A helical surface that mixes small nonpolar side chains with an exposed tryptophan and charged lysines sets a binder a double problem: it must cover the greasy parts closely while giving the polar groups partners in place of water. That was the problem here, on subunit theta of DNA polymerase III from Enterobacteriaceae. All structures below were modelled, and every verdict on binding was a prediction drawn from them, not a measurement.

Target sequence: MSKWNIASFPKEEQDNVAVDKVAAAVAWQERMNKPVMPELVEREQPEHLREYFREQLRVHRLNS

Starting antibody Fv: VH: QITLKESGPTLVKPTQTLTLTCSFSGFSLSDEYIHFGWIRQPPGKALEWLALIDWFGQESHTTSLKTRLTISKDTSKNQVVLTMTNMDPVDTATYYCARHNFQSTKPSPDDYIWGQGTTVTVSS VL: ELVLTQPPSVSAAPGQKVTISCSGSSSNGIYGPESWYQQLPGTAPKLLIYDDNRRASGIPDRFSGSKSGTSATLGITGLQTGDEADYYCGTFDLLKFRWVFGGGTELTVL

A model of the two together, with the target as the first chain:
Amino acid sequence: MSKWNIASFPKEEQDNVAVDKVAAAVAWQERMNKPVMPELVEREQPEHLREYFREQLRVHRLNS
Amino acid sequence: QITLKESGPTLVKPTQTLTLTCSFSGFSLSDEYIHFGWIRQPPGKALEWLALIDWFGQESHTTSLKTRLTISKDTSKNQVVLTMTNMDPVDTATYYCARHNFQSTKPSPDDYIWGQGTTVTVSS
Amino acid sequence: ELVLTQPPSVSAAPGQKVTISCSGSSSNGIYGPESWYQQLPGTAPKLLIYDDNRRASGIPDRFSGSKSGTSATLGITGLQTGDEADYYCGTFDLLKFRWVFGGGTELTVL
């Protein structure tokens, strides 16, 4: 698989990846039994991307 | 075993652009959750993180130097490159590249690999 | 923005115990695993502790790490003169994707 390099992609795609990475981090924290407050993390996301954050979090939780 | 080695000029004049290359060796089939980054240390001073590039190729930079820093990764050459514009004598430091994983499911010391560092002097 | 604060210096006699604190700022971020580094004079930093409390390969058990909330502690027992070094804590801001290091602590063995 070629290296993924998102830096040249449109800003919207970069923002989606940034939100997805945060969702992955929350799922990782939960899997490792580390403290995390998903509701606070969601509030730190841009308002228009919060539904996407919730969707990605659900996906990452299932892919454990 | 993955190892890292920094290379580039040891002397740079003020206003010039510094380009440092981090060459890594070792075999890895996955770069998931892997960051490559650069840290510097001026003589007698603390470690200062500069920039990272993550497994998606997204950059992050220390806020104060954001406009001066670019970091890129070329896995076909096993290299990570830092570019820093408009160098000044205060940028004289030892520069380290590093390979970290902060989301490992099997934590290991290999999640925190540093190069030996390269000393860059900025002087007329 | 996540900041890690360490005391600038600590000291103790050979054979004694010291602790070095690493206090994270109150932030809304997710903290990654804590790590600790020893830097002997003129050398690169060396990993001592990773994943909050695990010793790196070859590190004797008189070095220990612990973490509670946003605060971490490096403990060193049976101090030796060869332990004189700078010690750094480090973590990762999982919300902002930034590496974070403390300002370092100079350990003197008197």

Numbering is sequential along each chain. Binder residues carry VH or VL; unprefixed residues are the target's.

In the starting design, the first reference, CDR-H2 gathered around Lys21, with a salt bridge from VH Asp54, a hydrogen bond from VH Gln58 and packing from VH Trp55 and VH Phe56. CDR-H3 ran past Trp28 and Met32. The light chain covered Ala25, Gln29, Val36 and Val41, and paired VL Asp51 and VL Asp52 with Lys34.

Candidate 1 changed VH Gln103 to Met, VH Ser104 to Met and VL Asn28 to Arg, for a large predicted loss. In the reference, both VH residues hydrogen-bonded to Trp28 through their backbones, and the glutamine lay against Ala25 and Trp28; VL Asn28 only grazed Glu44. The variant could not be placed reliably, so its new contacts were unknown.

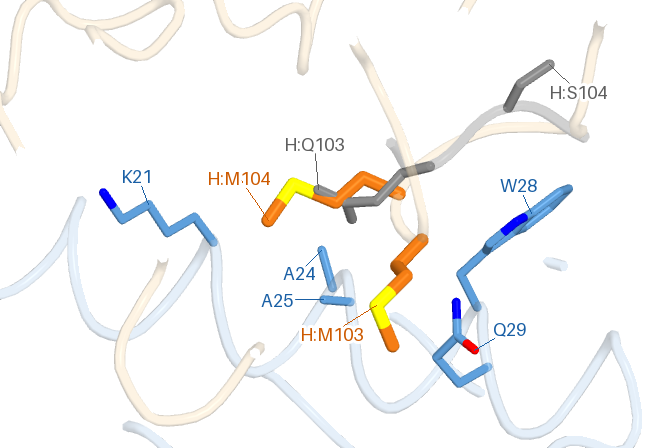
VH Gln103 to Met and VH Ser104 to Met near Ala25 and Trp28, with old side chains gray, new ones orange and target residues blue. The close-ups each come from a single predicted structure, whose polar contacts are dashed; some don't hold up in repeat predictions, and the text doesn't count them.

Candidate 2 changed VH Asp54 to Ala and VH Phe56 to Leu, and predicted affinity fell steeply. No dependable pose emerged. Alanine could not keep the salt bridge to Lys21, and leucine lacked the ring that had rested on Trp4, Val17 and Lys21. Either could have been responsible.

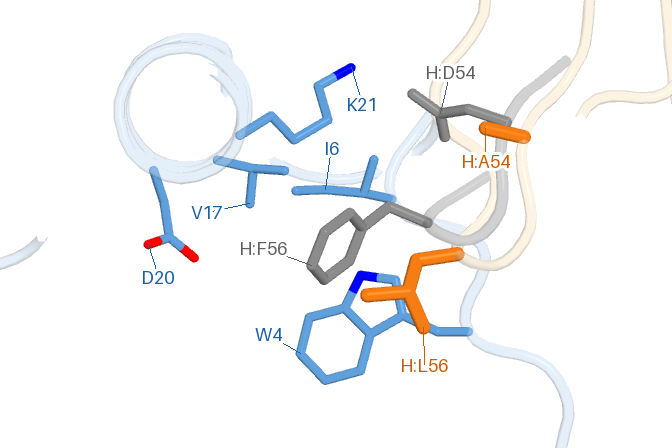
VH Asp54 to Ala and VH Phe56 to Leu, laid onto the reference pose beside Trp4, Val17 and Lys21.

Candidate 3, with VH Trp55 to Pro, VL Asn28 to Ser and VL Leu94 to Trp, was a poorer predicted binder. The new tryptophan kept Ala25 and Gln29 and reached Val26, Val36 and Val41, while the serine stayed marginal. Proline, however, gave up the packing on Lys21, and VH Gln58 left Ile6, VH Gln103 left Ala25 and VL Ile30 left Gln29. These scattered losses may have outweighed the added coverage.

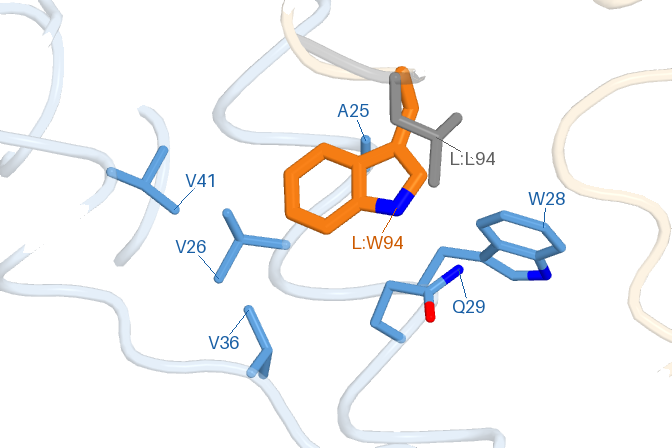
VL Leu94 to Trp among Ala25, Val26, Gln29, Val36 and Val41.

Candidate 4 paired VH Gln58 to Asp with VH Gln103 to Phe and was predicted to be strongly deleterious. VH Gln58 had touched Ile6 and hydrogen-bonded to Lys21 and the Gln14 backbone. Aspartate, shorter and without an amide donor, was unlikely to reproduce that arrangement, though no trustworthy pose was available to show it.

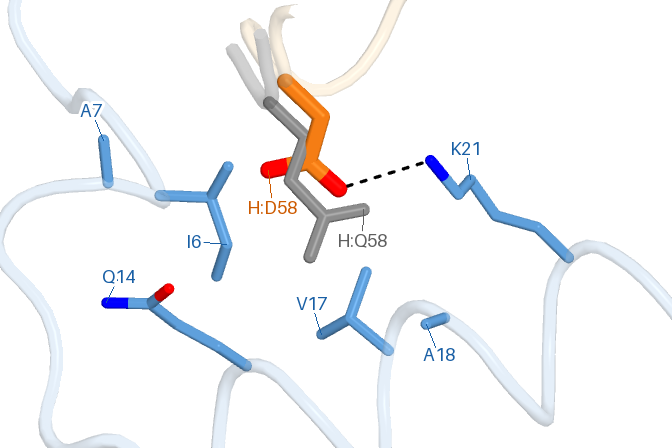
VH Gln58 to Asp beside Ile6, Gln14 and Lys21.

Candidate 5 combined VH Asp54 to Ala, VH Gln103 to Val and VH Thr105 to Tyr, and was far less likely to bind, by the model. Its placement was uncertain. The threonine had only skimmed Trp28 and Met32, so removing the charge beside Lys21 and putting a branched residue beside Trp28 seemed likelier causes.

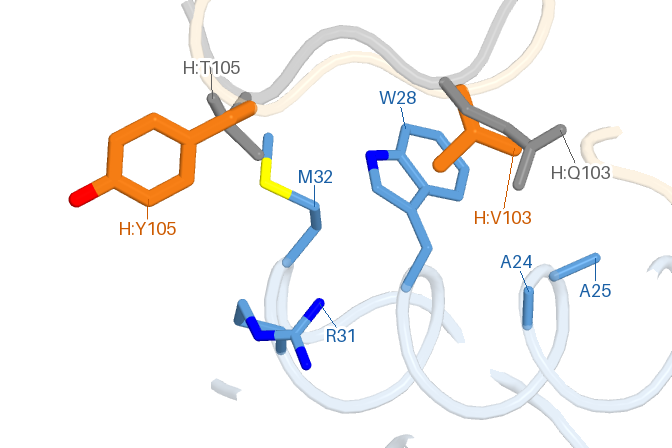
VH Thr105 to Tyr and VH Gln103 to Val, overlaid on the reference pose near Ala25, Trp28 and Met32.

Candidate 6 changed VH Phe56 to Tyr and VH Phe102 to Leu, and predicted affinity rose. Tyrosine kept the backbone hydrogen bond with Ile6 and the packing on Val17 and Lys21, though not on Trp4. Leucine, like its predecessor, hardly met Trp28. The gains appeared elsewhere: VL Gly29 formed a backbone hydrogen bond with Met37, and VL Ile30 added Ala25 and Val26, suggesting a subtly different seating. Both changes passed into the new reference.

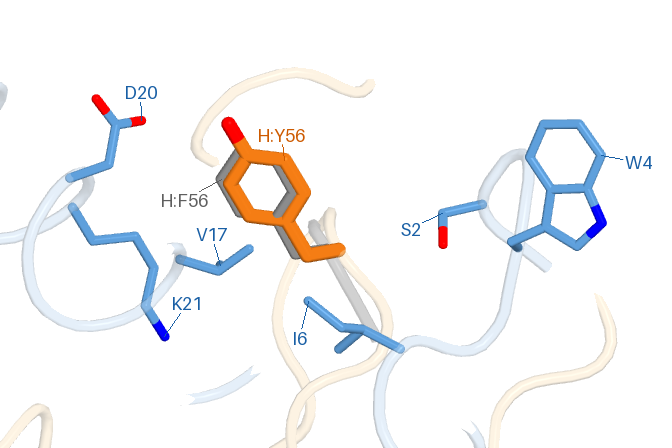
VH Phe56 to Tyr with Trp4, Ile6, Val17, Asp20 and Lys21.

Candidate 7, VH Leu102 to Trp with VH Gln103 to Tyr, gave a large predicted loss. The tryptophan remained peripheral, but the tyrosine covered Ala24, Ala25 and Trp28 and hydrogen-bonded to the Lys21 backbone. Meanwhile CDR-L1 lost contacts with Glu44, Met37 and Ala25. A bulkier CDR-H3 may have gained its local fit at the light chain's expense.

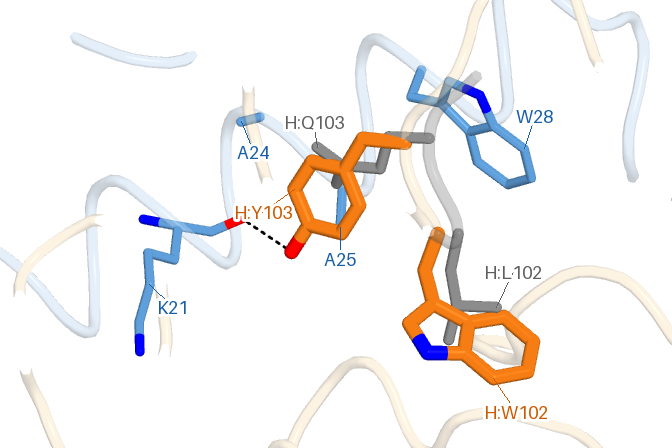
VH Gln103 to Tyr and VH Leu102 to Trp near Lys21, Ala24, Ala25 and Trp28.

Candidate 8 changed VH Leu102 to Met and VL Asn28 to Tyr, which was predicted to be deleterious. Methionine engaged Ala25 and Trp28, and the pose shifted, bringing VH Tyr33 and VH Trp55 onto Ala24. The new VL tyrosine lost the asparagine's packing on Glu44, VH Gln103 no longer lay against Trp28, and the bond to Met37 disappeared. The new contacts apparently did not repay the old.

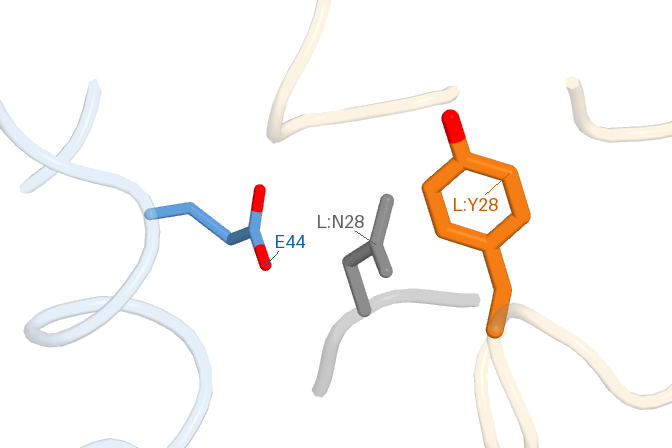
VL Asn28 to Tyr, shown with Glu44.

Candidate 9 carried VH Tyr56 to Trp, VH Gln58 to Val and VH Ser104 to Thr and was a much poorer predicted binder. The model settled on no clear pose. Valine could not supply glutamine's side-chain hydrogen bonds, and the larger ring may have crowded Val17 and Lys21, but the effects were inseparable.

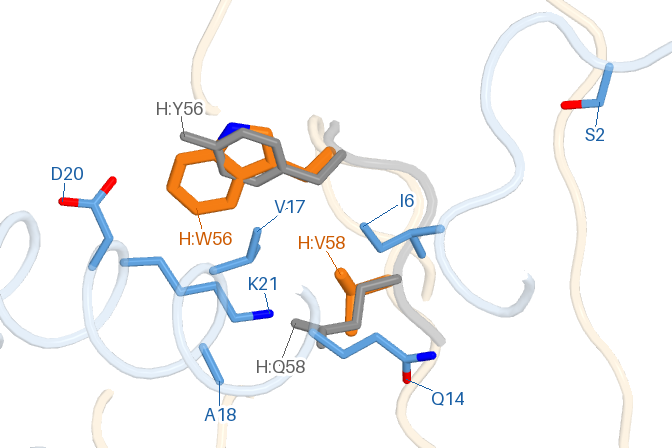
VH Tyr56 to Trp and VH Gln58 to Val near Ile6, Gln14, Val17 and Lys21.

In candidate 10, VL Asn28 to Met and VL Asp52 to Trp lowered predicted affinity sharply. Methionine found Pro35 and Met37, and tryptophan spread over Trp28, Gln29, Met32 and Lys34. Yet Lys34 lost its salt bridges, including that from the unchanged VL Asp51, and the Met37 backbone bond went too. Covering a lysine while withdrawing its countercharge was a plausible cost.

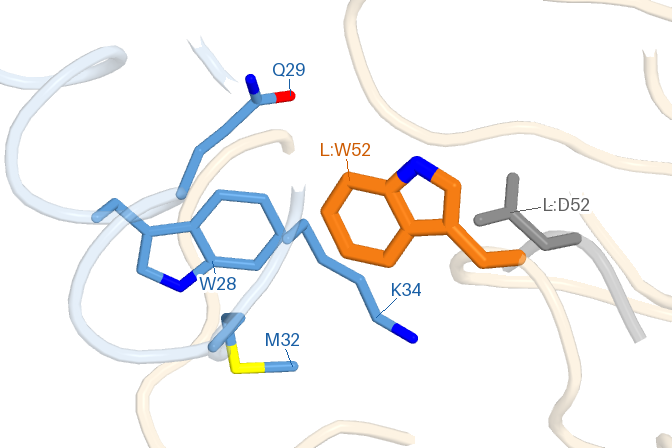
VL Asp52 to Trp beside Trp28, Gln29, Met32 and Lys34.

Candidate 11 changed VH Thr105 to Phe and VL Asn28 to Ser, for a predicted loss. Phenylalanine merely brushed Arg31 and Met32. Serine let go of Glu44, VL Gly29 of Met37, and VL Ile30 of Ala25 and Gln29, so CDR-L1 seemed to loosen with little in return.

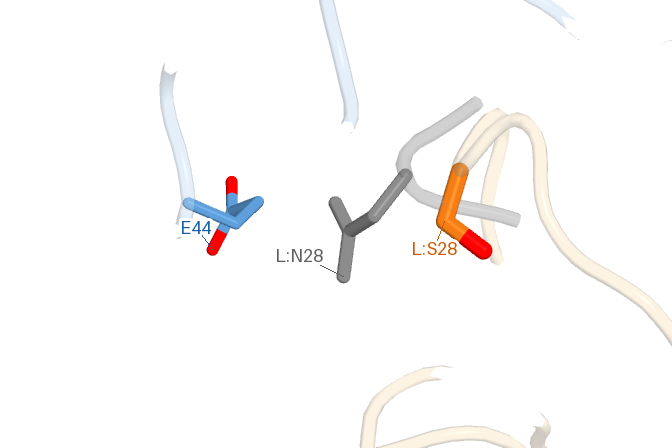
VL Asn28 to Ser, shown with Glu44.

Candidate 12, with VH Asp54 to Glu and VH Gln103 to Asn, was much less likely to bind, by the model. Each change kept its functional group and altered length by one methylene, yet no reliable pose survived. Reach toward Lys21, fit against Trp28, or both appeared to matter beyond chemical class.

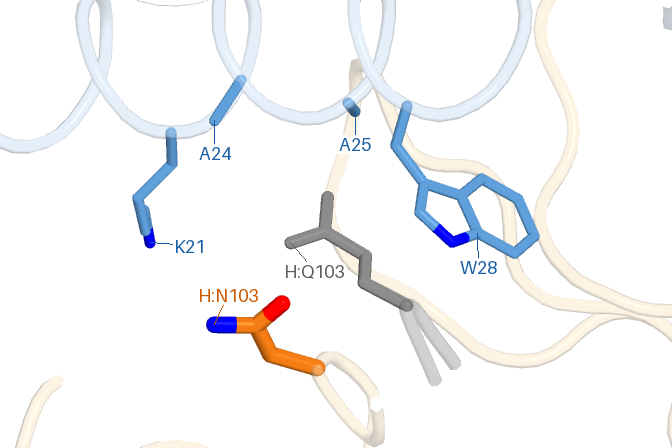
VH Gln103 to Asn near Ala24, Ala25 and Trp28.

Candidate 13, with VL Ile30 to Leu, VL Tyr31 to Leu and VL Leu94 to Phe, was a better predicted binder. VL Leu30 kept Val26 and Val41 but released Ala25, Gln29 and Val36. VL Leu31 preserved the backbone hydrogen bond to Gln29, and VL Phe94 rested on Ala25 alone. The Met37 bond and the packing of VL Asn28 on Glu44 also vanished, so the contacts did not explain the gain. All three changes joined the reference.

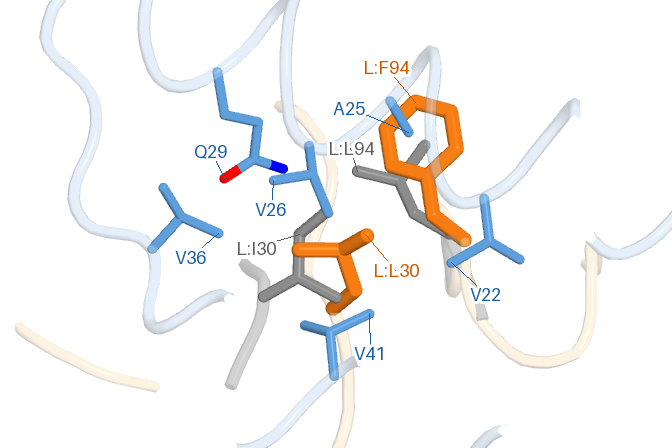
VL Ile30 to Leu and VL Leu94 to Phe among Ala25, Val26, Gln29 and Val41.

Candidate 14 changed VH Ser60 to Asp, VH Gln103 to Phe and VL Phe94 back to Leu, and predicted affinity fell markedly. The aspartate made no lasting contact, and leucine still met Ala25. The new ring covered Ala24, Ala25 and Trp28, but hydrogen bonds from VH Tyr56 to Ile6 and VH Gln58 to Gln14 broke, and VL Leu95 left Glu44. As in candidate 7, an aromatic here coincided with losses elsewhere.

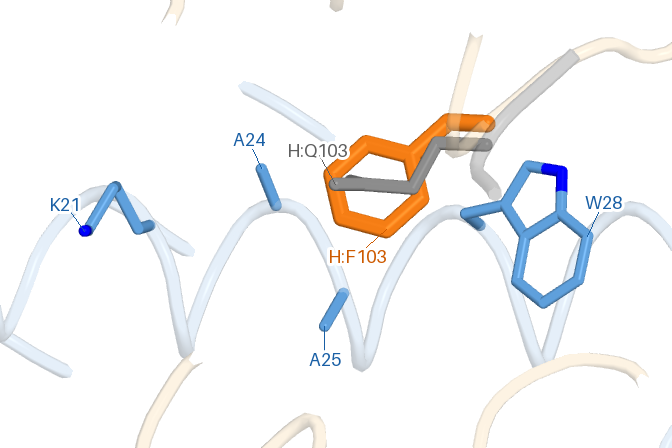
VH Gln103 to Phe beside Ala24, Ala25 and Trp28.

Candidate 15 combined VH Asp54 to Gln, VL Asn28 to Lys and VL Phe94 to Met, with a large predicted loss. The complex was too uncertain to read. VL Asn28 had held no stable contact and VL Phe94 had covered Ala25; neutralizing the partner of Lys21 was the readiest explanation, though unproven.

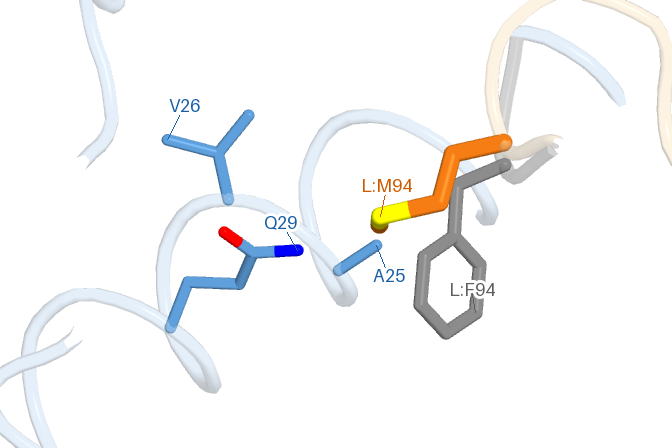
VL Phe94 to Met, superposed on the reference pose near Ala25, Val26 and Gln29.

The best design was candidate 13, a far better predicted binder than the start. It carried VH Phe56 to Tyr, VH Phe102 to Leu, VL Ile30 to Leu, VL Tyr31 to Leu and VL Leu94 to Phe. In its confidently modelled interface, VH Tyr56 also hydrogen-bonded to Asp20, and VH Asp31 to the Ser2 backbone.

Final sequence: VH: QITLKESGPTLVKPTQTLTLTCSFSGFSLSDEYIHFGWIRQPPGKALEWLALIDWYGQESHTTSLKTRLTISKDTSKNQVVLTMTNMDPVDTATYYCARHNLQSTKPSPDDYIWGQGTTVTVSS VL: ELVLTQPPSVSAAPGQKVTISCSGSSSNGLLGPESWYQQLPGTAPKLLIYDDNRRASGIPDRFSGSKSGTSATLGITGLQTGDEADYYCGTFDFLKFRWVFGGGTELTVL

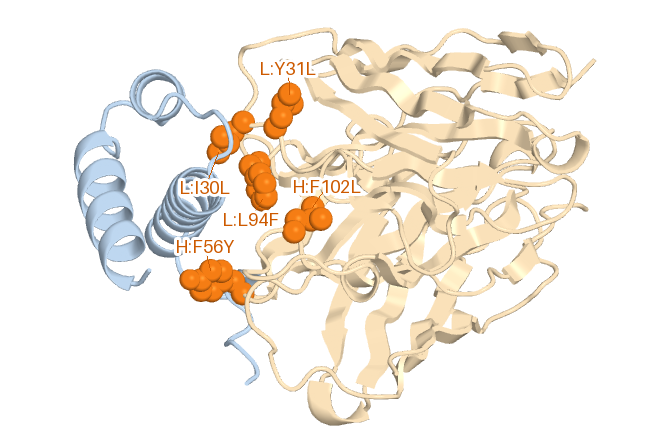
The whole final complex, with the target pale blue, the binder pale orange and side chains that differ from the start as orange spheres.

Because changes always came in groups, preferences at single positions remained inferences. The predictions favored charge partners for the target's lysines: VH Asp54 for Lys21, supported by the amide of VH Gln58 and the rings of VH Trp55, VH Tyr56 and VL Phe97, and VL Asp51 with VL Asp52 for Lys34. At Trp28 they favored the modest polar residues VH Gln103 and VH Ser104, bonding through their backbones. Over Ala25, Val26 and Val41 they favored nonpolar VL Leu30 and VL Phe94, with the VL Leu31 backbone holding Gln29.

They argued against replacing VH Asp54, VH Gln58 or VH Gln103, even with close relatives, and no candidate altering VL Asn28 helped. They also disfavored bulky rings that added local packing while salt bridges or backbone hydrogen bonds elsewhere gave way.